# Side-chain swaps in a minibinder against CcmA

The binding site on CcmA, a betaproteobacterial protein involved in cell shape determination, posed a mixed chemical problem. Its strands offered backbone groups for hydrogen bonding, while nonpolar side chains lay interspersed with charged ones. A binder had to cover the former without leaving the latter buried and unpaired. All structures and outcomes here were computed, with each verdict drawn from the scoring of a predicted interface rather than from measurement.

Target sequence: MPAERLDAINSRIAEDAVFDGSLSTTEPDLGLRIDGTLHGPVYLGMGGTIHIGPKGVVLDTVIEADHILIEGQVRGTVLARQTLELTGTASLLGDVVYGTLLDVHAGAKLRGRIEYRPLVDEPEGA

Starting binder: SGRIVFRMGEQVIEFPPEDPPRQSAEELTAILRFLERNGMDLMIPNPEGEMVDFKDYLRELIAAQ

In the starting model, the 65-residue binder paired its first strand with target residues Thr100 to Ala106 and its third with Gly112 and Ile114. Its first helix and the following loop met the target around Val104 to Leu110. All swaps were in the binder, and each candidate was compared with the baseline, the best design up to that point.

## p.Ile4Leu/p.Glu18Phe

The candidate p.Ile4Leu/p.Glu18Phe scored far below the starting design. In the binder's first strand, Ile4 had touched target Tyr98 and Leu102, whereas leucine kept only Leu102. Loop residue 18 still met target Tyr116. Side-chain shape at position 4 may have mattered, although neither swap was tested alone.

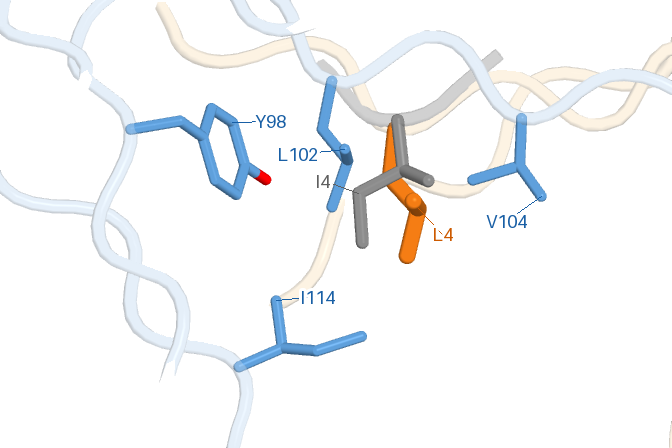
The p.Ile4Leu swap near target Tyr98, Leu102, Val104 and Ile114, with the old side chain gray, the new one orange and target residues blue. In every panel, a dashed line is a polar contact in that particular model; the text goes by what most predictions agree on, which may be fewer bonds.

## p.Ile4Phe/p.Met40Ile

Predicted affinity decreased sharply with p.Ile4Phe/p.Met40Ile, and the binder was modelled in a different pose. Its residue 4 left target Tyr98 and Leu102 for Leu23 and Thr25, while loop residue 40 left Val104, Ala108 and Leu110 for Ile13, Ala17 and Phe19. The reshaped nonpolar side chains apparently suited the original site less well.

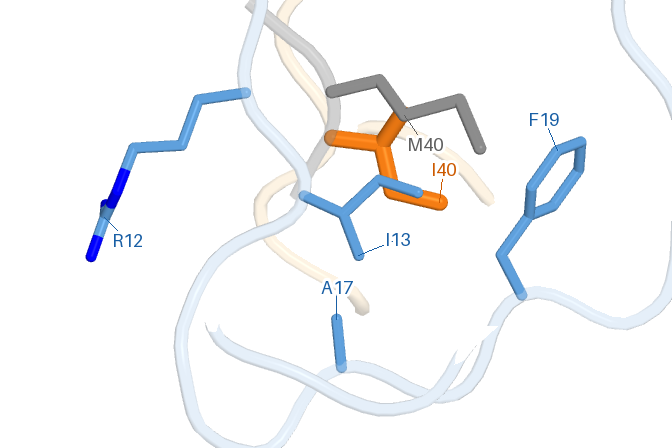
The p.Met40Ile swap near target Arg12, Ile13, Ala17 and Phe19, with the baseline superimposed on the candidate's pose.

## p.Pro17Glu/p.Met51Asp

The pair p.Pro17Glu/p.Met51Asp scored above the baseline and replaced it. In a binder loop, Glu17 kept proline's contact with target Tyr116 and also reached Tyr98, forming a hydrogen bond. Asp51, in the fourth strand, added a salt bridge to the existing contact with target Arg113. Either polar interaction could have outweighed binder Glu18's lost contact with Tyr116.

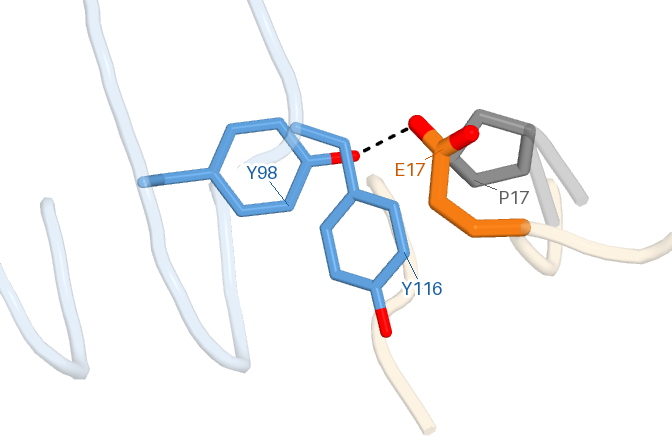
The p.Pro17Glu swap beside target Tyr98 and Tyr116.

## p.Phe6Tyr/p.Met40Ile

With p.Phe6Tyr/p.Met40Ile, the candidate scored far below the baseline. Binder residue 6 grazed target Val104 before and after. Ile40 retained target Leu110 but lost Val104 and Ala108, suggesting that a shorter, branched side chain could not span this patch. A new backbone hydrogen bond from binder Asp41 to Leu110 did not compensate.

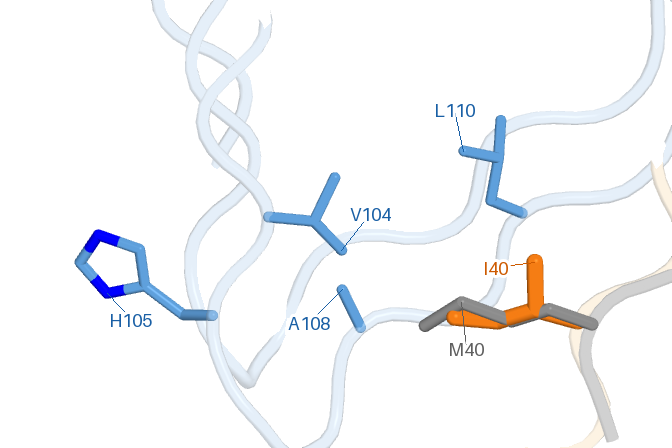
The p.Met40Ile swap near target Val104, His105, Ala108 and Leu110.

## p.Glu17Asn/p.Asp51Glu

Predicted affinity was essentially unchanged by p.Glu17Asn/p.Asp51Glu, so the baseline stayed. Binder Asn17 kept the hydrogen bond to target Tyr98 and the contact with Tyr116, though it no longer lay against Tyr98. Glu51 preserved the salt bridge to target Arg113. Both positions seemed tolerant of similar polar groups.

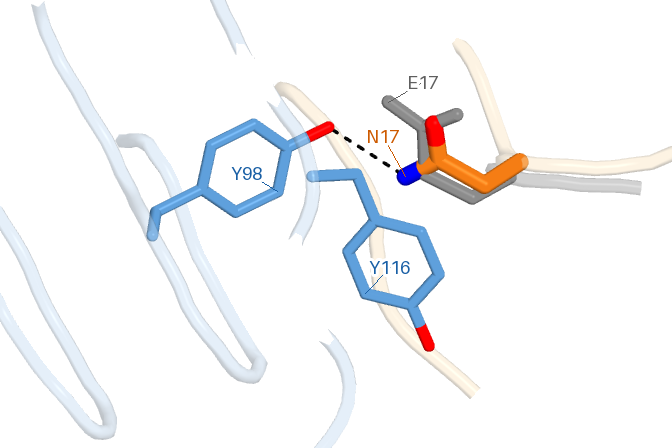
The p.Glu17Asn swap beside target Tyr98 and Tyr116.

## p.Ile4Trp/p.Pro45Phe

A large decrease in predicted affinity followed p.Ile4Trp/p.Pro45Phe. Binder Trp4 hydrogen-bonded to target Tyr98 but lost Leu102. In the third strand, Phe45 added contact with target Arg113 and a backbone bond to Ile114. However, binder Asn38, Met40 and Asp51 lost interactions with target Gly107, Val104 and Arg113, respectively, suggesting that the added bulk disturbed the wider fit.

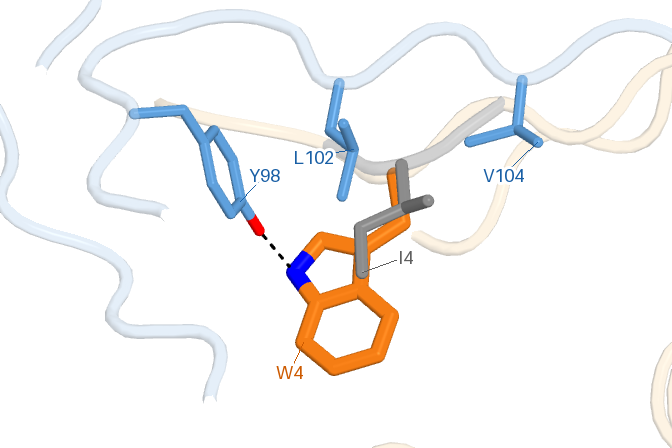
The p.Ile4Trp swap near target Tyr98, Leu102 and Val104.

## p.Gly2Ser/p.Phe6Lys

The candidate p.Gly2Ser/p.Phe6Lys scored far below the baseline and could not be placed reliably on the target. Binder Gly2 had made a backbone hydrogen bond to target Tyr116, and Phe6 had brushed Val104. Crowding at position 2 or a charge replacing the ring were possible causes, but no dependable contacts were available to distinguish them.

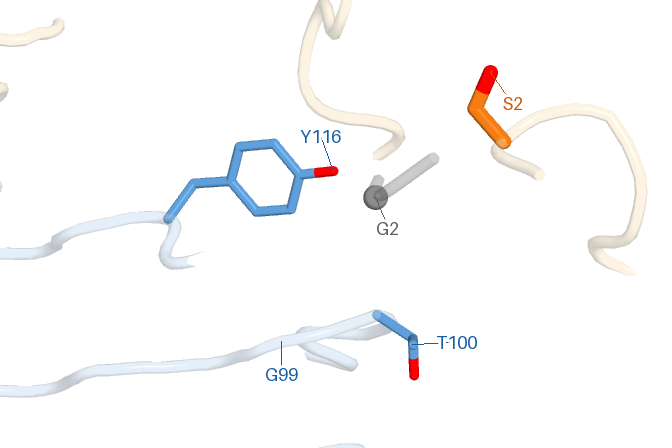
The p.Gly2Ser swap near target Gly99, Thr100 and Tyr116, with the candidate superimposed on the baseline pose.

## p.Phe6Gln/p.Met43Glu

Predicted affinity decreased steeply for p.Phe6Gln/p.Met43Glu, whose binding position was uncertain. Binder Met43 had paired with the backbone of target Gly112 and Ile114 and rested against Arg113. Phe6 had made little target contact, so any cost of replacing it might have arisen within the binder's own fold.

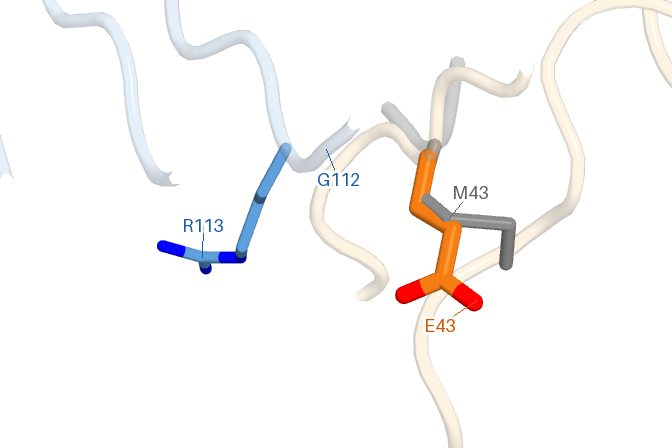
The p.Met43Glu swap near target Gly112 and Arg113.

## p.Gly2Thr/p.Asp41Thr

The swaps p.Gly2Thr/p.Asp41Thr left the candidate far below the baseline, without a trustworthy model of the complex. Threonine added a branched side chain where binder Gly2 had approached target Tyr116. In the third strand, it removed the carboxylate that had formed a salt bridge with target Arg111. The two effects could not be separated.

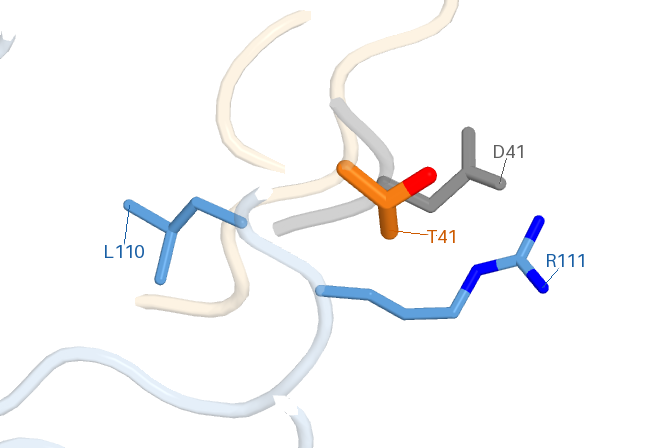
The p.Asp41Thr swap near target Leu110 and Arg111, with the candidate superimposed on the baseline pose.

## p.Arg3Met/p.Asn38Leu

For p.Arg3Met/p.Asn38Leu, predicted affinity decreased greatly. Binder Met3 kept its backbone bonds to target Thr100 and Leu102 but lost arginine's contact with Leu101. In the first helix, Leu38 could not reproduce asparagine's hydrogen bond to the backbone of target Gly107, and binder Met40 lost Val104. The added hydrophobicity apparently did not offset these losses.

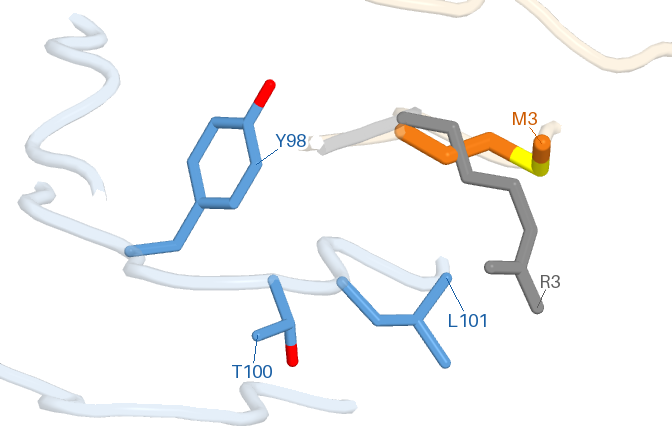
The p.Arg3Met swap near target Tyr98, Thr100 and Leu101.

## p.Val5Ser/p.Phe34Leu

The candidate carrying p.Val5Ser/p.Phe34Leu scored far below the baseline. Binder Ser5 preserved the strand pairing but lost target Leu101, and helix residue Leu34 kept target Ala106 but lost Val104. Binder Asn38's bond to target Gly107 also disappeared. The smaller side chains probably left nonpolar surface poorly covered.

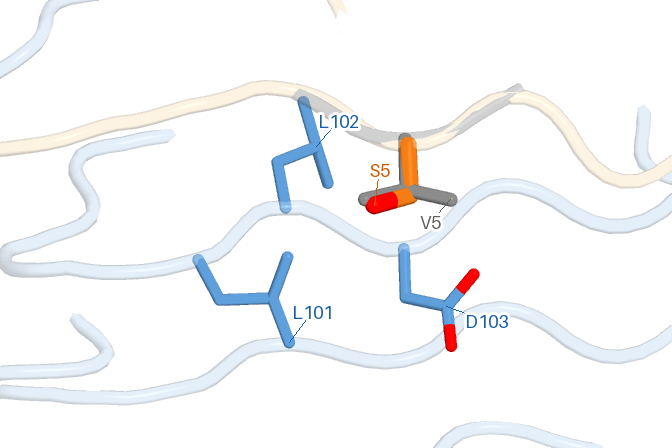
The p.Val5Ser swap near target Leu101, Leu102 and Asp103.

## p.Gln23Met/p.Asp51Met

Predicted affinity increased with p.Gln23Met/p.Asp51Met, which became the baseline. Binder loop residue 23 had no stable target contact in either form. The restored Met51 lay against target Arg113 without a salt bridge, indicating that this charge pair was dispensable. The contacts did not explain the gain.

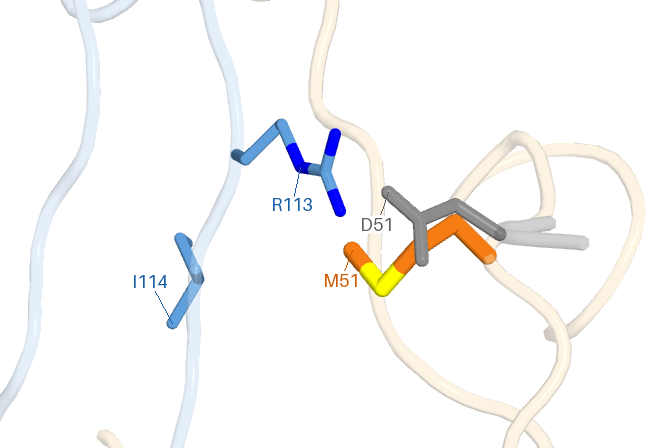
The p.Asp51Met swap near target Arg113 and Ile114.

## p.Ile4Phe/p.Met43Glu

The combination p.Ile4Phe/p.Met43Glu scored far below the baseline. Binder Phe4 kept target Leu102 but exchanged Tyr98 for Ile114. Glu43 retained methionine's backbone bonds and its contact with target Arg113, yet formed no salt bridge. Leucine, phenylalanine and tryptophan had each failed to preserve both of Ile4's contacts, suggesting a shape requirement.

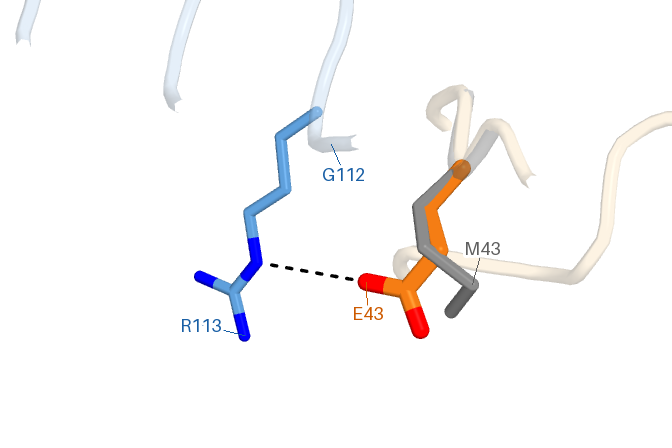
The p.Met43Glu swap beside target Gly112 and Arg113.

## p.Met8Glu/p.Asp41Glu

With p.Met8Glu/p.Asp41Glu, the candidate scored above the baseline and was carried forward. In the first strand, Glu8 settled against target Ala106, which methionine had only skimmed. Glu41 lost the salt bridge to target Arg111 but kept contact with it and the backbone bond to Gly112. Binder Phe6 and Asn38 gained packing against target Val104 and Ala106, respectively, so a closer fit there may have contributed.

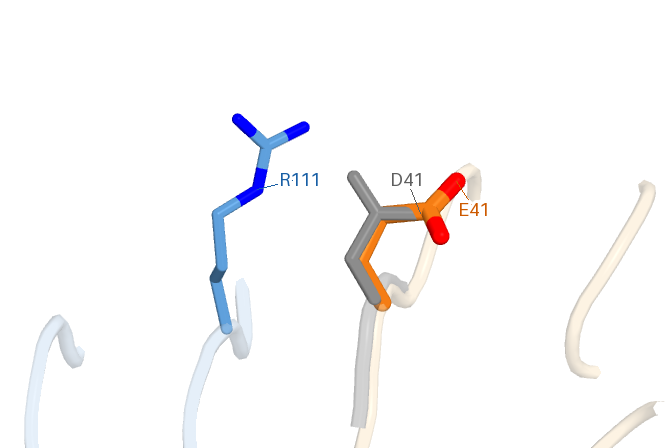
The p.Asp41Glu swap beside target Arg111.

## p.Glu8Lys/p.Pro45Gln

Predicted affinity decreased markedly with p.Glu8Lys/p.Pro45Gln. Binder Lys8 still touched target Ala106, and Gln45 reached Arg113, whereas proline had grazed Ile114. Binder residues 40, 42 and 43 gained interactions, but Phe6 and Phe34 lost target Val104, and Arg7 lost its packing against Asp103. This redistribution appeared unfavorable.

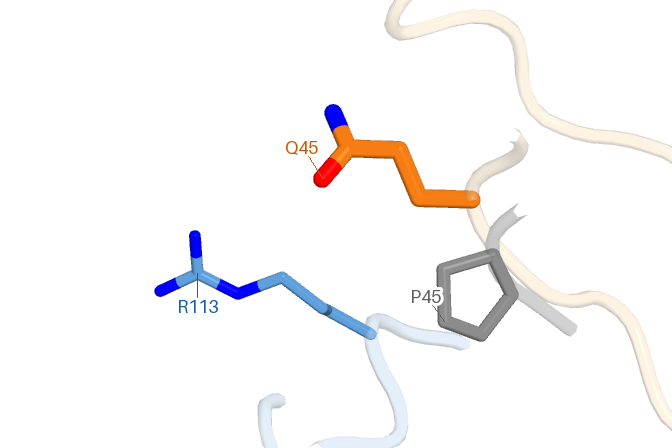
The p.Pro45Gln swap near target Arg113, with the baseline superimposed on the candidate's pose.

## p.Glu41Val/p.Pro45Glu

The candidate p.Glu41Val/p.Pro45Glu scored level with the baseline and was not adopted. Binder Val41 kept its interactions with target Arg111 and Gly112 and added a backbone bond to Leu110, while Glu45 made no persistent contact. Position 41 thus appeared to need no charge, which cast suspicion on position 2 in the earlier threonine pair.

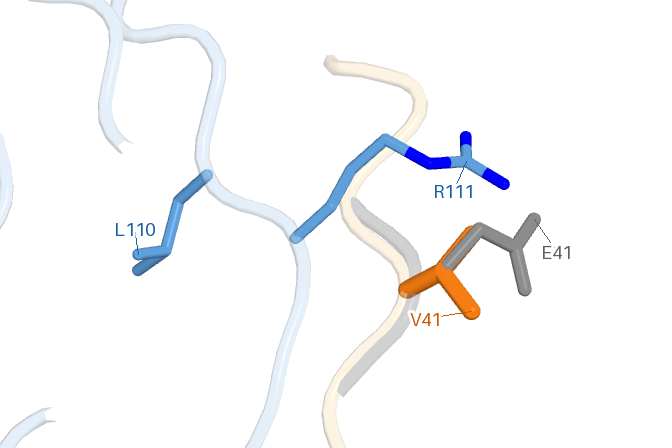
The p.Glu41Val swap near target Leu110 and Arg111.

## p.Gly2Ser/p.Phe34Ser

A large decrease in predicted affinity accompanied p.Gly2Ser/p.Phe34Ser, and no reliable placement emerged. The swaps removed the binder's glycine beside target Tyr116 and the ring that had covered Val104 and Ala106. Every candidate lacking Gly2 had lacked a dependable pose, although each also carried another swap.

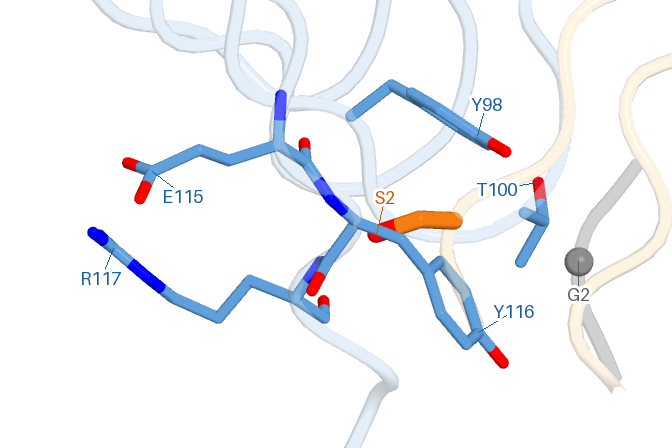
The p.Gly2Ser swap near target Tyr98, Thr100, Glu115, Tyr116 and Arg117, with the candidate superimposed on the baseline pose.

## p.Arg7Trp/p.Glu17Trp

The pair p.Arg7Trp/p.Glu17Trp scored below the baseline. Binder Trp7 kept the strand pairing and contacts with target Asp103 and His105, but a hydrogen bond replaced the salt bridge to Asp103, and binder Val5 lost contact with that residue. Trp17 reproduced glutamate's interactions with target Tyr98 and Tyr116, making position 7 the likelier cause.

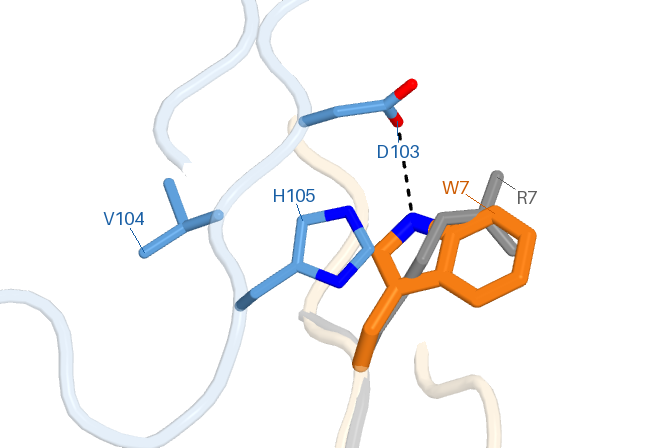
The p.Arg7Trp swap near target Asp103, Val104 and His105.

## Final design and site preferences

The best design carried p.Met8Glu/p.Pro17Glu/p.Gln23Met/p.Asp41Glu. It scored far above the start, and its interface was predicted with confidence.

Final binder: SGRIVFREGEQVIEFPEEDPPRMSAEELTAILRFLERNGMELMIPNPEGEMVDFKDYLRELIAAQ

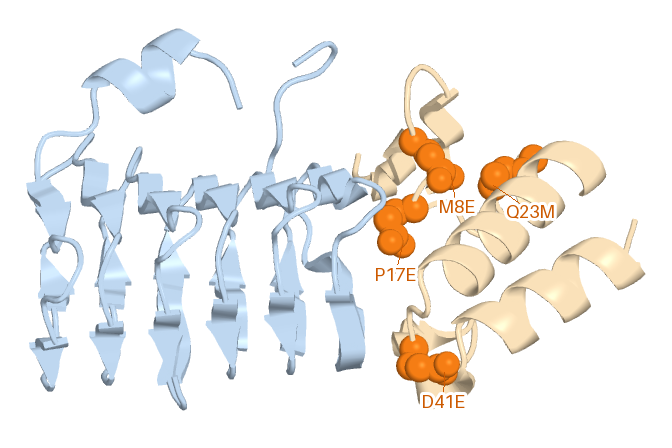
The whole final complex, with the target pale blue, the binder pale orange and side chains differing from the start as orange spheres.

Because swaps came in pairs, preferences at single positions remained inferences. The predictions favored backbone pairing through binder residues 3, 5, 7, 41 and 43, supported by closely fitted nonpolar side chains. These were Ile4 against target Tyr98 and Leu102, Val5 against Leu101, Phe6 and Phe34 against Val104, and the flexible Met40 across Val104, Ala108 and Leu110. Binder Leu42, never varied, covered target Leu110, Arg111 and Ile114, while Met43 lay along Arg113.

The favored polar groups were binder Arg7 opposite target Asp103, Asn38 at the Gly107 backbone, and a hydrogen-bonding side chain at position 17 for Tyr98. The best design also kept Arg3 against target Leu101 and had Glu8 beside Ala106, whereas salt bridges to target Arg111 and Arg113 were dispensable. The predictions argued against adding a side chain at binder position 2, reshaping residue 4 or 40, replacing Phe6 or Met43 with more polar residues, and shrinking residue 5 or 34.